Q: What is the target, and where is its site?

A: It is a DUF3791 domain-containing protein from the FCB group of bacteria. The site is mostly helical, with aromatic and aliphatic side chains among polar ones.

Q: The target sequence is: MLDFLLWNKIARIIAQLADTLHISTDRALQIFYDSDVCRMLHDKDLGLHLMSDTYIVNDLIAELRNKQ

The starting nanobody, numbered sequentially, is: DVQLVESGGGLVQPGGSLRLSCAASGRNSVPVIAGWFRQAPGKAREFVVAIEADGTTYDAVSLEGRFTISRDNAKNTVYLQINSLRPEDTAVYYCASVNIFLDSSGRVVRAGDYWGQGTLVTVSS

This is the structural model for those sequences.
């Protein structure tokens, strides 16, 4: 079964990102899908998908701040 | 909440084509991924095809590219085009999505998966 658990995790991460940064869902989607975190999360060999949602959200926020 | 309603199922002959639709209602949500699963009599539900929010598509390799997903965001509808239908494609086809749910103020409140009730496709001579 292709990654149904991953997609639920992605939805939760985008939701938590939007809430944490007080931004729209559309903006959070754009940030996530443009990120290196997204790429790494989709690569099961890297194991990022096994980390907590909050861990990954913090990674996203750190990446976003480094790109400013 | 989101409701998913499948349509387009029916009886078709081998070698034919069929287009299934999945209309989503409940405008306080945003899909991350939407797709199709199927369940043949006496078998486990199996993945068919999906489309992610960025447009990336996924399909089950065993289906040999005969199943194509597309999306119309203006209509909140996802389509499944099934070509070269075979008797083994006989199944109930389910639409499914993973969505981010918004409250009435537009703030994100949760994420969750949603499933339609299914539409029967029968391939028979």
């Amino acid at each position: 079964m292709l990654d149904f658990l991953l997609w639920n995790k992605i939805a939760r991460i985008i939701a938590q990102l939007a809430d944490t940064l007080h931004i729209s869902t559309d903006r959070a989607l754009q940030i996530f899908y443009d990120s290196d975190v997204c790429r790494m999360l989709h690569d099961k060999d890297l194991g990022l998908h096994l980390m907590s949602d909050t861990y990954i959200v913090n990674d996203l926020i750190a990446e976003l701040r480094n790109k400013q | 909440d989101v409701q998913l309603v499948e349509s387009g199922g029916g009886l078709v002959q081998p070698g034919g084509s069929l287009r299934l639709s999945c209309a989503a209602s409940g405008r306080n949500s945003v899909p991350v991924i939407a797709g199709w699963f199927r369940q043949a009599p006496g078998k486990a539900r199996e993945f068919v095809v999906a489309i992610e929010a960025d447009g990336t598509t996924y399909d089950a390799v065993s289906l040999e590219g005969r199943f194509t997903i597309s999306r119309d965001n203006a209509k909140n509808t996802v389509y499944l085009q099934i070509n070269s239908l075979r008797p083994e494609d006989t199944a109930v086809y389910y639409c499914a999505s993973v969505n981010i749910f918004l409250d009435s103020s537009g703030r994100v409140v949760r994420a969750g998966d949603y499933w339609g009730q299914g539409t029967l496709v029968t391939v028979s001579s």

How certain are the results?

A: All structures and binding effects are a model's predictions, presumably reasonable but not measured. Each mutant is compared with the reference, the best design so far.

Q: What do the binder mutations A53I and I100F do?

A: A53 in CDR2 touches target Y33, and I100 in CDR3 meets target A11, I14, A15 and T25. The mutant underperforms badly in silico, with no reliable placement. Either larger side chain may crowd the helices.

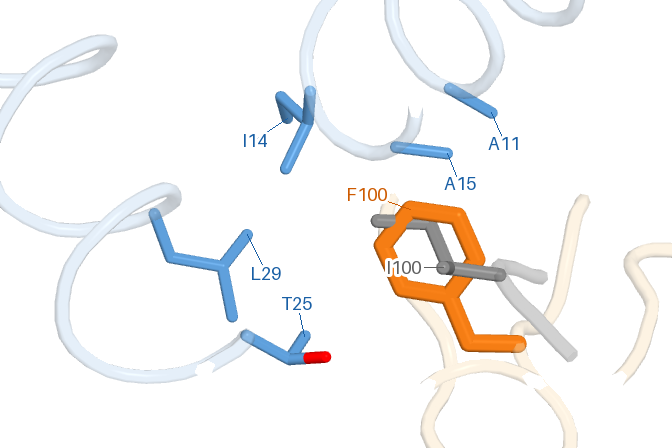
I100F near target A11, I14, A15 and T25, with the old side chain gray, the new orange and target residues blue. In every panel, a dashed line is a polar contact in that particular model; the discussion ignores those that don't recur across predictions.

Q: What about V30N and I33L?

A: In CDR1, V30 rests against target T25 and I33 against target W7. This pair also falls far short in silico, leaving the docking uncertain. Added polarity or altered branching could spoil the fit.

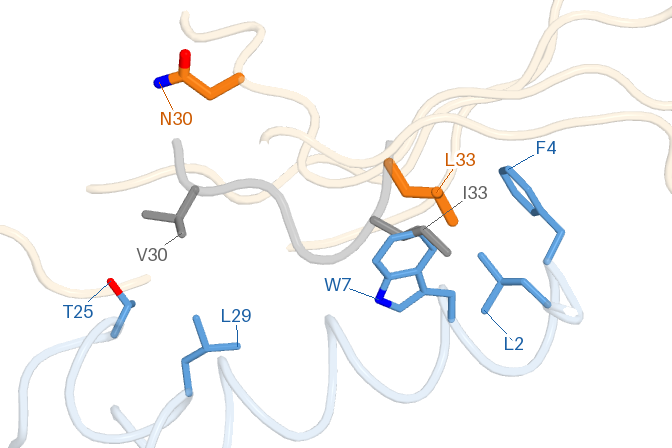
I33L and V30N near target W7, T25 and L29.

Q: And V30I with V98W?

A: V30 touches target T25, while V98 in CDR3 sits among target F4, W7 and N8. The mutant underperforms heavily in silico and has no dependable pose. Tryptophan may be too big there, though V30I could contribute.

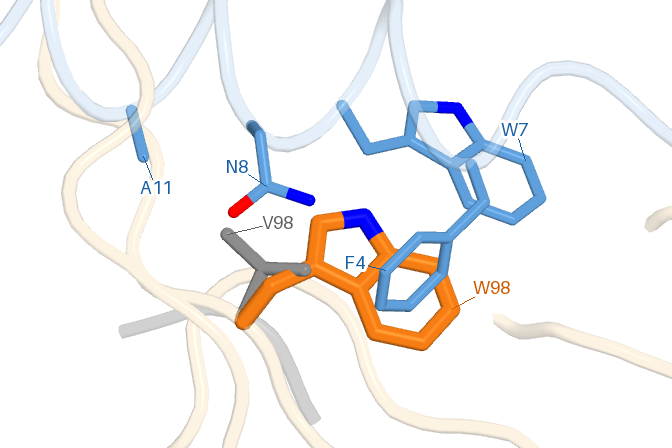
V98W overlaid on the reference pose, near target F4, W7 and N8.

Q: How do Y58P and L102F fare?

A: Y58 in CDR2 leans on target W7, and L102 in CDR3 grazes target T25. In silico they underperform by a wide margin, without a settled complex. Proline might distort the strand.

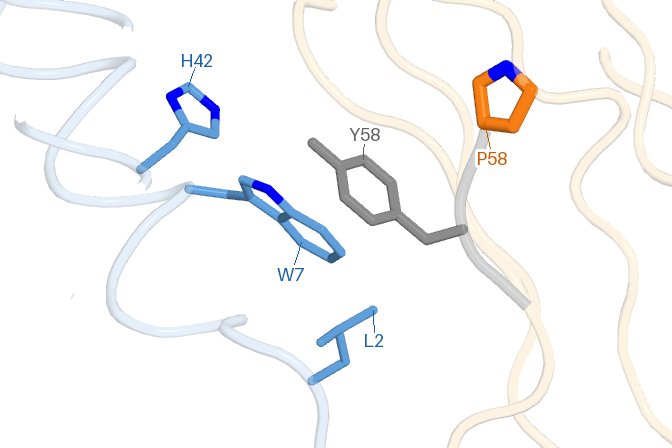
Y58P overlaid on the reference pose, near target L2, W7 and H42.

Q: What happens with I33P and Y58D?

A: Both original residues contact target W7. The mutant is far behind in silico and cannot be placed reliably. A constrained backbone or a charge beside the tryptophan may be responsible.

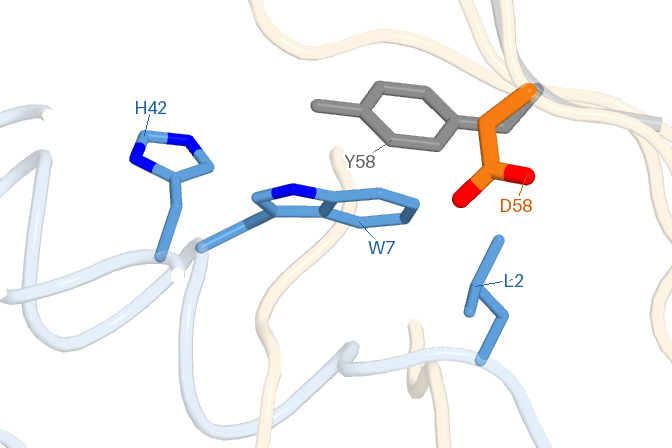
Y58D overlaid on the reference pose, near target L2, W7 and H42.

Q: And N99P with G112L?

A: In CDR3, N99 only brushes target A11, and G112 target N8. They underperform severely in silico, with no trustworthy pose. Both restrict the backbone, which might reshape the loop.

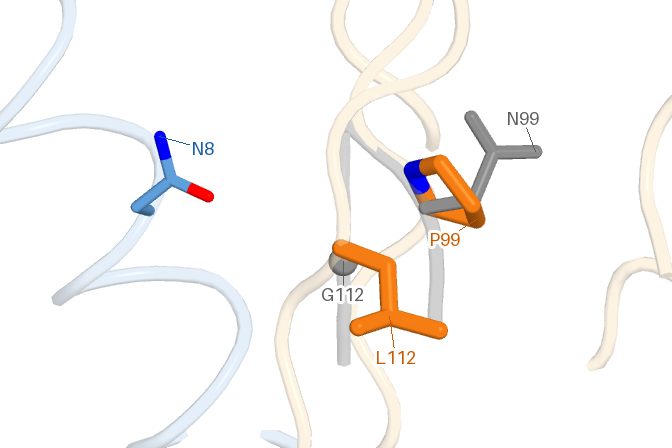
G112L and N99P overlaid on the reference pose, near target N8.

Q: What about A50F and L102Y?

A: A50 in CDR2 lies against target W7, and L102 skims target T25. In silico the mutant loses a great deal, and its position is unresolved. Phenylalanine may take space the tryptophan needs.

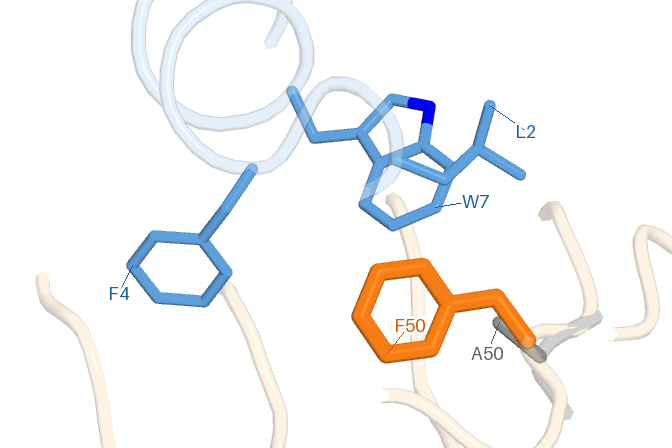
A50F overlaid on the reference pose, near target L2, F4 and W7.

Q: How about E52V and A111Y?

A: E52 in CDR2 hydrogen-bonds to target Y33 and H42, and A111 in CDR3 touches target A11 and R12. The pair underperforms sharply in silico, yielding no credible complex. Valine cannot make those bonds, and tyrosine may not fit.

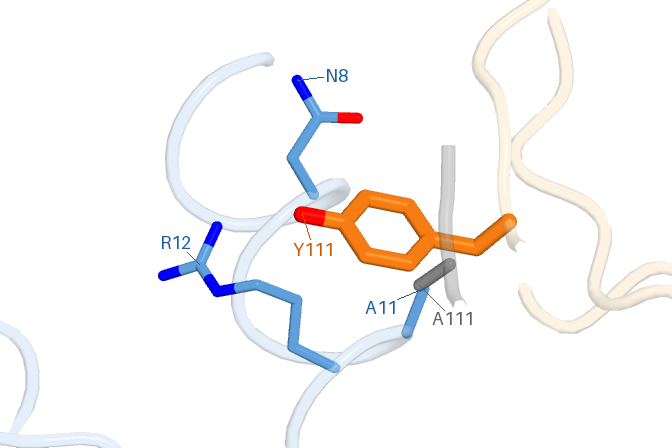
A111Y near target N8, A11 and R12.

Q: What do A53R and D113N do?

A: A53 contacts target Y33, and D113 in CDR3 contacts target F4. The mutant trails far behind in silico, its docking again uncertain. Both mutations make the binder more positive, but the cause is unclear.

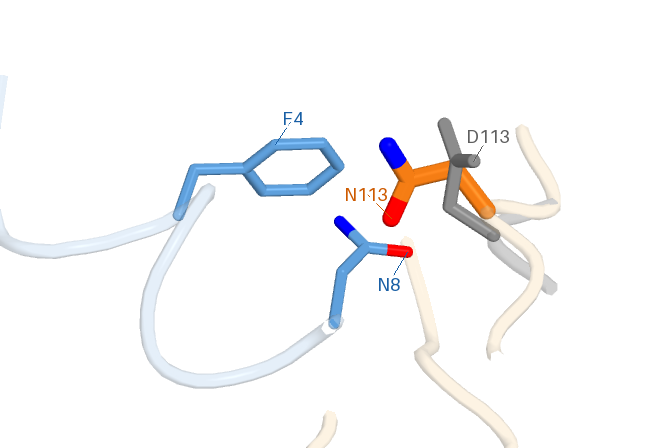
D113N overlaid on the reference pose, near target F4 and N8.

Q: And Y58L with I100H?

A: Y58 meets target W7, while I100 covers target A11, I14, A15 and T25. They underperform greatly in silico, with no firm placement. Histidine's polar ring may suit that largely nonpolar patch poorly.

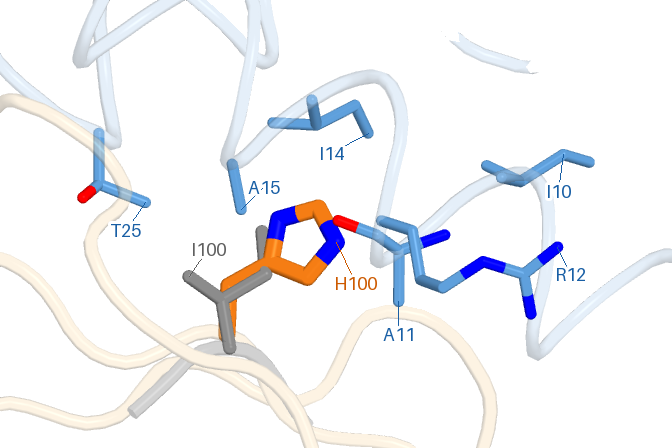
I100H overlaid on the reference pose, near target A11, I14, A15 and T25.

Q: What about I33M and E52Y?

A: I33 touches target W7, and E52 bonds to target Y33 and H42. In silico this is a large step down, without a reliable pose. Both failed replacements of E52 remove its carboxylate, suggesting it matters, though neither comes alone.

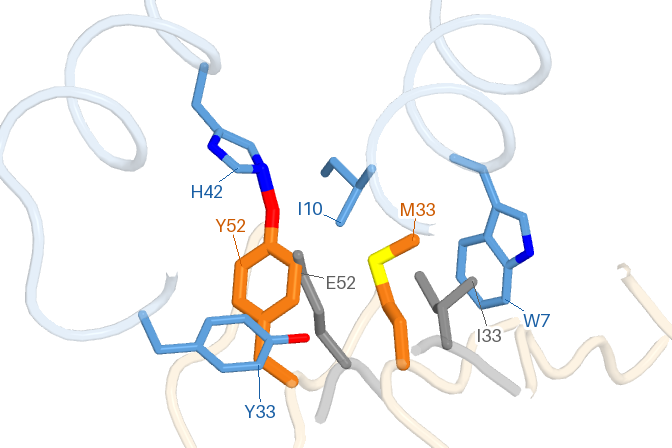
E52Y and I33M near target W7, Y33 and H42.

Q: How do A53Y and F101R fare?

A: A53 touches target Y33, while F101 in CDR3 has no lasting contact. The mutant outperforms by a wide margin in silico and becomes the reference. Y53 and binder V32 now both reach target L29 and Y33, and binder E52 nestles against target H42. Binder V32 and A111 leave target A11, and binder I100 leaves target I14.

Tyrosine plausibly covers more of the nonpolar patch. R101 makes no steady contact, but could help by replacing an exposed greasy ring, so neither mutation gets sole credit.

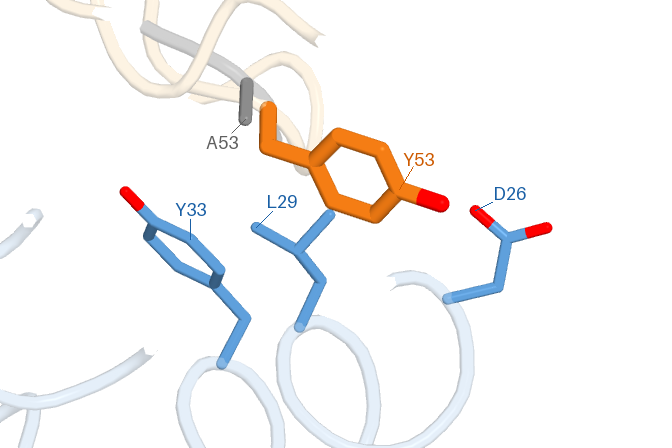
A53Y near target D26, L29 and Y33.

Q: From there, what do Y53K and D113E do?

A: Y53 lies against target L29 and Y33, and D113 against target F4. They underperform badly in silico, and the pose becomes uncertain. Lysine lacks the flat ring, and glutamate may be too long.

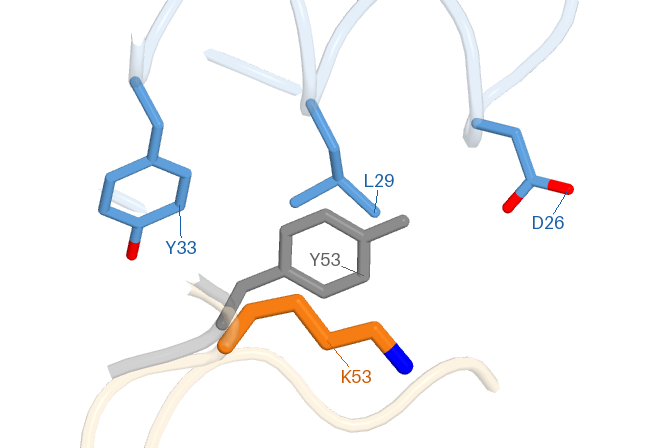
Y53K near target D26, L29 and Y33.

Q: And Y53M with S97G?

A: Y53 covers target L29 and Y33, while S97 in CDR3 grazes target W7. The mutant falls far below the reference in silico, with no dependable placement. Hydrophobicity alone may not suffice at 53, or glycine may loosen the loop.

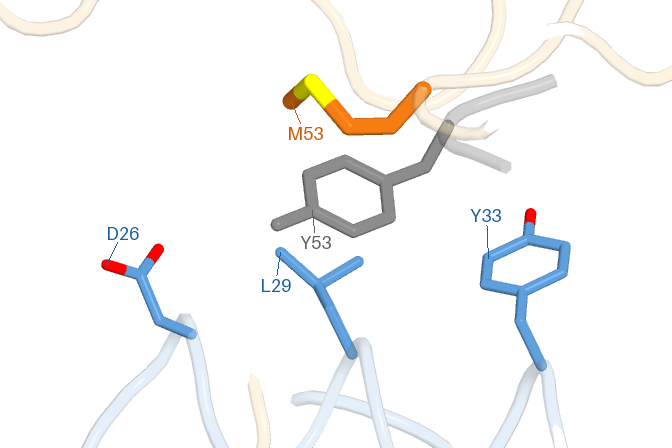
Y53M overlaid on the reference pose, near target D26, L29 and Y33.

Q: What about Y53F and D54E?

A: Both CDR2 residues touch target Y33, and Y53 also meets target L29. In silico the pair underperforms heavily. Yet F53 and E54 keep those contacts, and binder V32 gains target A11 and a backbone hydrogen bond to target Y33. The contacts do not explain the drop; the missing hydroxyl or longer acid might.

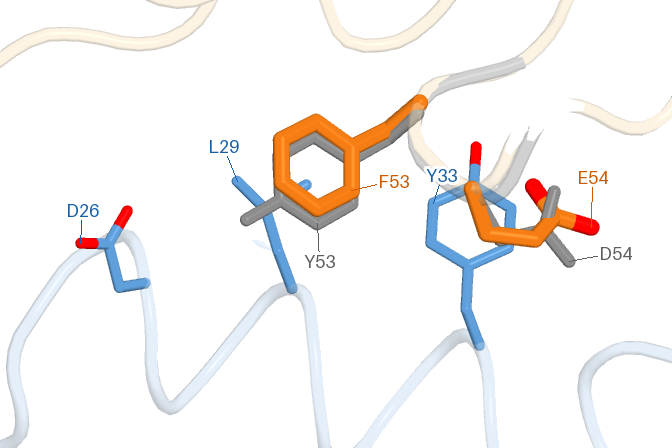
Y53F and D54E near target D26, L29 and Y33.

Q: How about N99I and D113T?

A: N99 brushes target A11, and D113 touches target F4. The mutant underperforms in silico. T113 keeps F4 and hydrogen-bonds to target N8, while I99 has no steady partner. Binder F47 gains target L2, and binder I100 gains target I14 and A15. However, binder F37, Y58 and V98 lose target W7, H42 and A11, respectively, which may outweigh the gains.

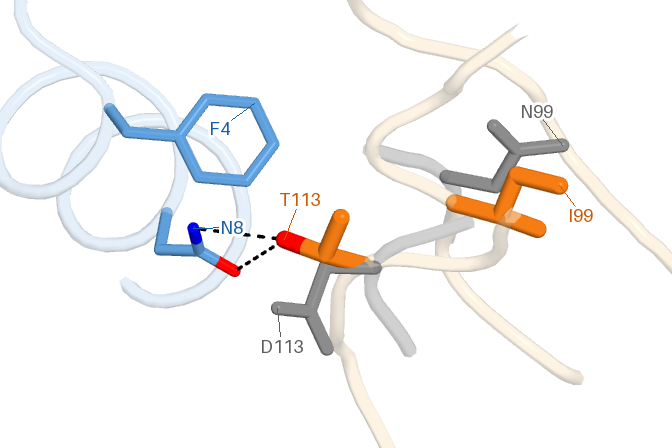
D113T and N99I near target F4 and N8.

Q: What happens with A34T and Y58N?

A: A34 in CDR1 skims target W7, and Y58 now rests on target H42. Together they outperform in silico and are carried forward. T34 still only skims W7, and N58 has no lasting contact, so contacts do not explain the gain. The ring at 58 is dispensable here, so earlier failures there may reflect the particular replacements, their partner mutations or the older background.

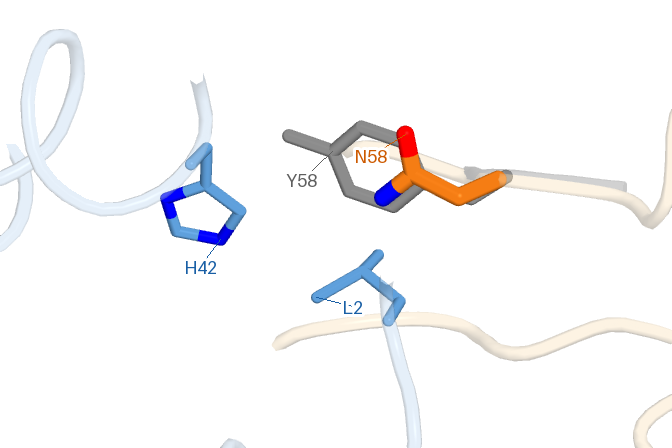
Y58N near target L2 and H42.

Q: And V108L with G112Y?

A: In CDR3, V108 touches target A15, A18 and T25, while G112 has no steady contact. This mutant outperforms in silico and becomes the reference. L108 moves to target D19, binder V109 takes over target A15 and A18, and binder V30 reaches target L29. Binder R110 loses target A11 and its hydrogen bond to target N8. Y112 has no steady partner. The loop seems to settle differently, through either mutation or both.

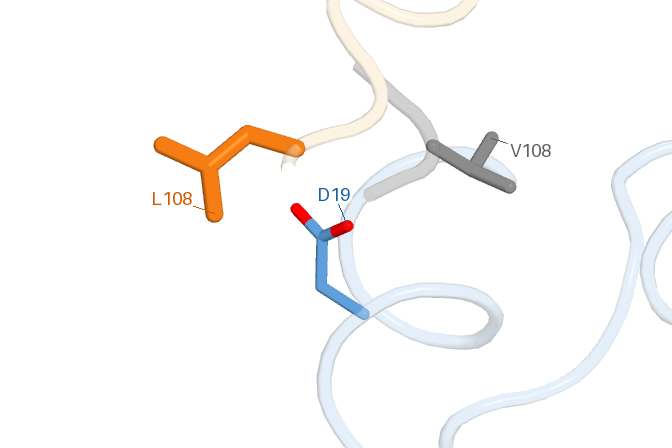
V108L near target D19, with the old binder overlaid on the new pose.

Q: What do L108M and R110G do?

A: L108 touches target D19, and R110 in CDR3 grazes target A15. In silico they underperform by a large margin. M108 shifts to A15, and G110 has no lasting contact. Binder I100 gains target I14, but binder V30, I33 and V98 lose target L29, I10 and A11, respectively. A more flexible loop may unsettle the wider interface.

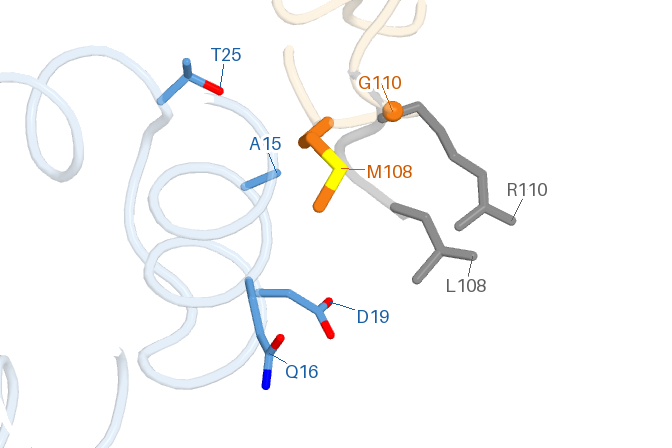
L108M and R110G near target A15 and D19, with the old binder overlaid on the new pose.

Q: Which design is best overall?

A: The one carrying A34T, A53Y, Y58N, F101R, V108L and G112Y. It far outperforms the start in silico, with a confidently predicted interface.

Its sequence is: DVQLVESGGGLVQPGGSLRLSCAASGRNSVPVITGWFRQAPGKAREFVVAIEYDGTTNDAVSLEGRFTISRDNAKNTVYLQINSLRPEDTAVYYCASVNIRLDSSGRLVRAYDYWGQGTLVTVSS

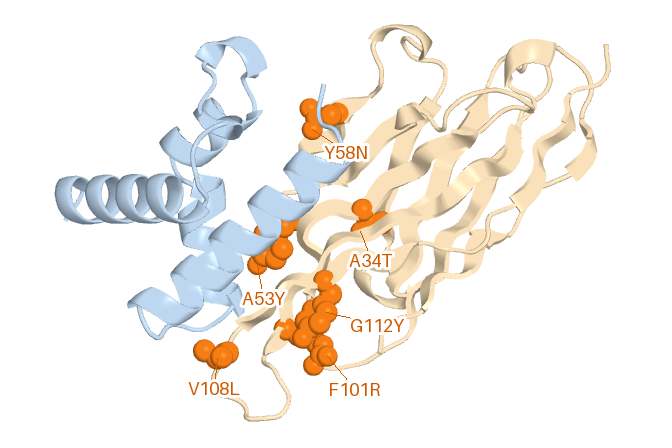
The final complex, with the target pale blue, the binder pale orange and changed side chains as orange spheres.

Q: What does this target want from a binder?

A: The predictions favor nonpolar cover for target F4 and W7, supplied by binder I33, A50 and V98 and framework F37, F47 and W115. Around target L29 and Y33, they favor valines at binder 30 and 32 and tyrosine at 53, with E52 hydrogen-bonding to target Y33 and H42.

Along the target helix from A11 to D19, the favored design uses aliphatic I100, L108, V109 and A111, with the V109 backbone bonding to target D19. Binder D113 bonds to target N8.

Since mutations come in pairs, individual blame is tentative. Still, the predictions argue against rings at binder 50, 98, 100 and 111, prolines at 33, 58 and 99, and replacing E52, Y53 or D113.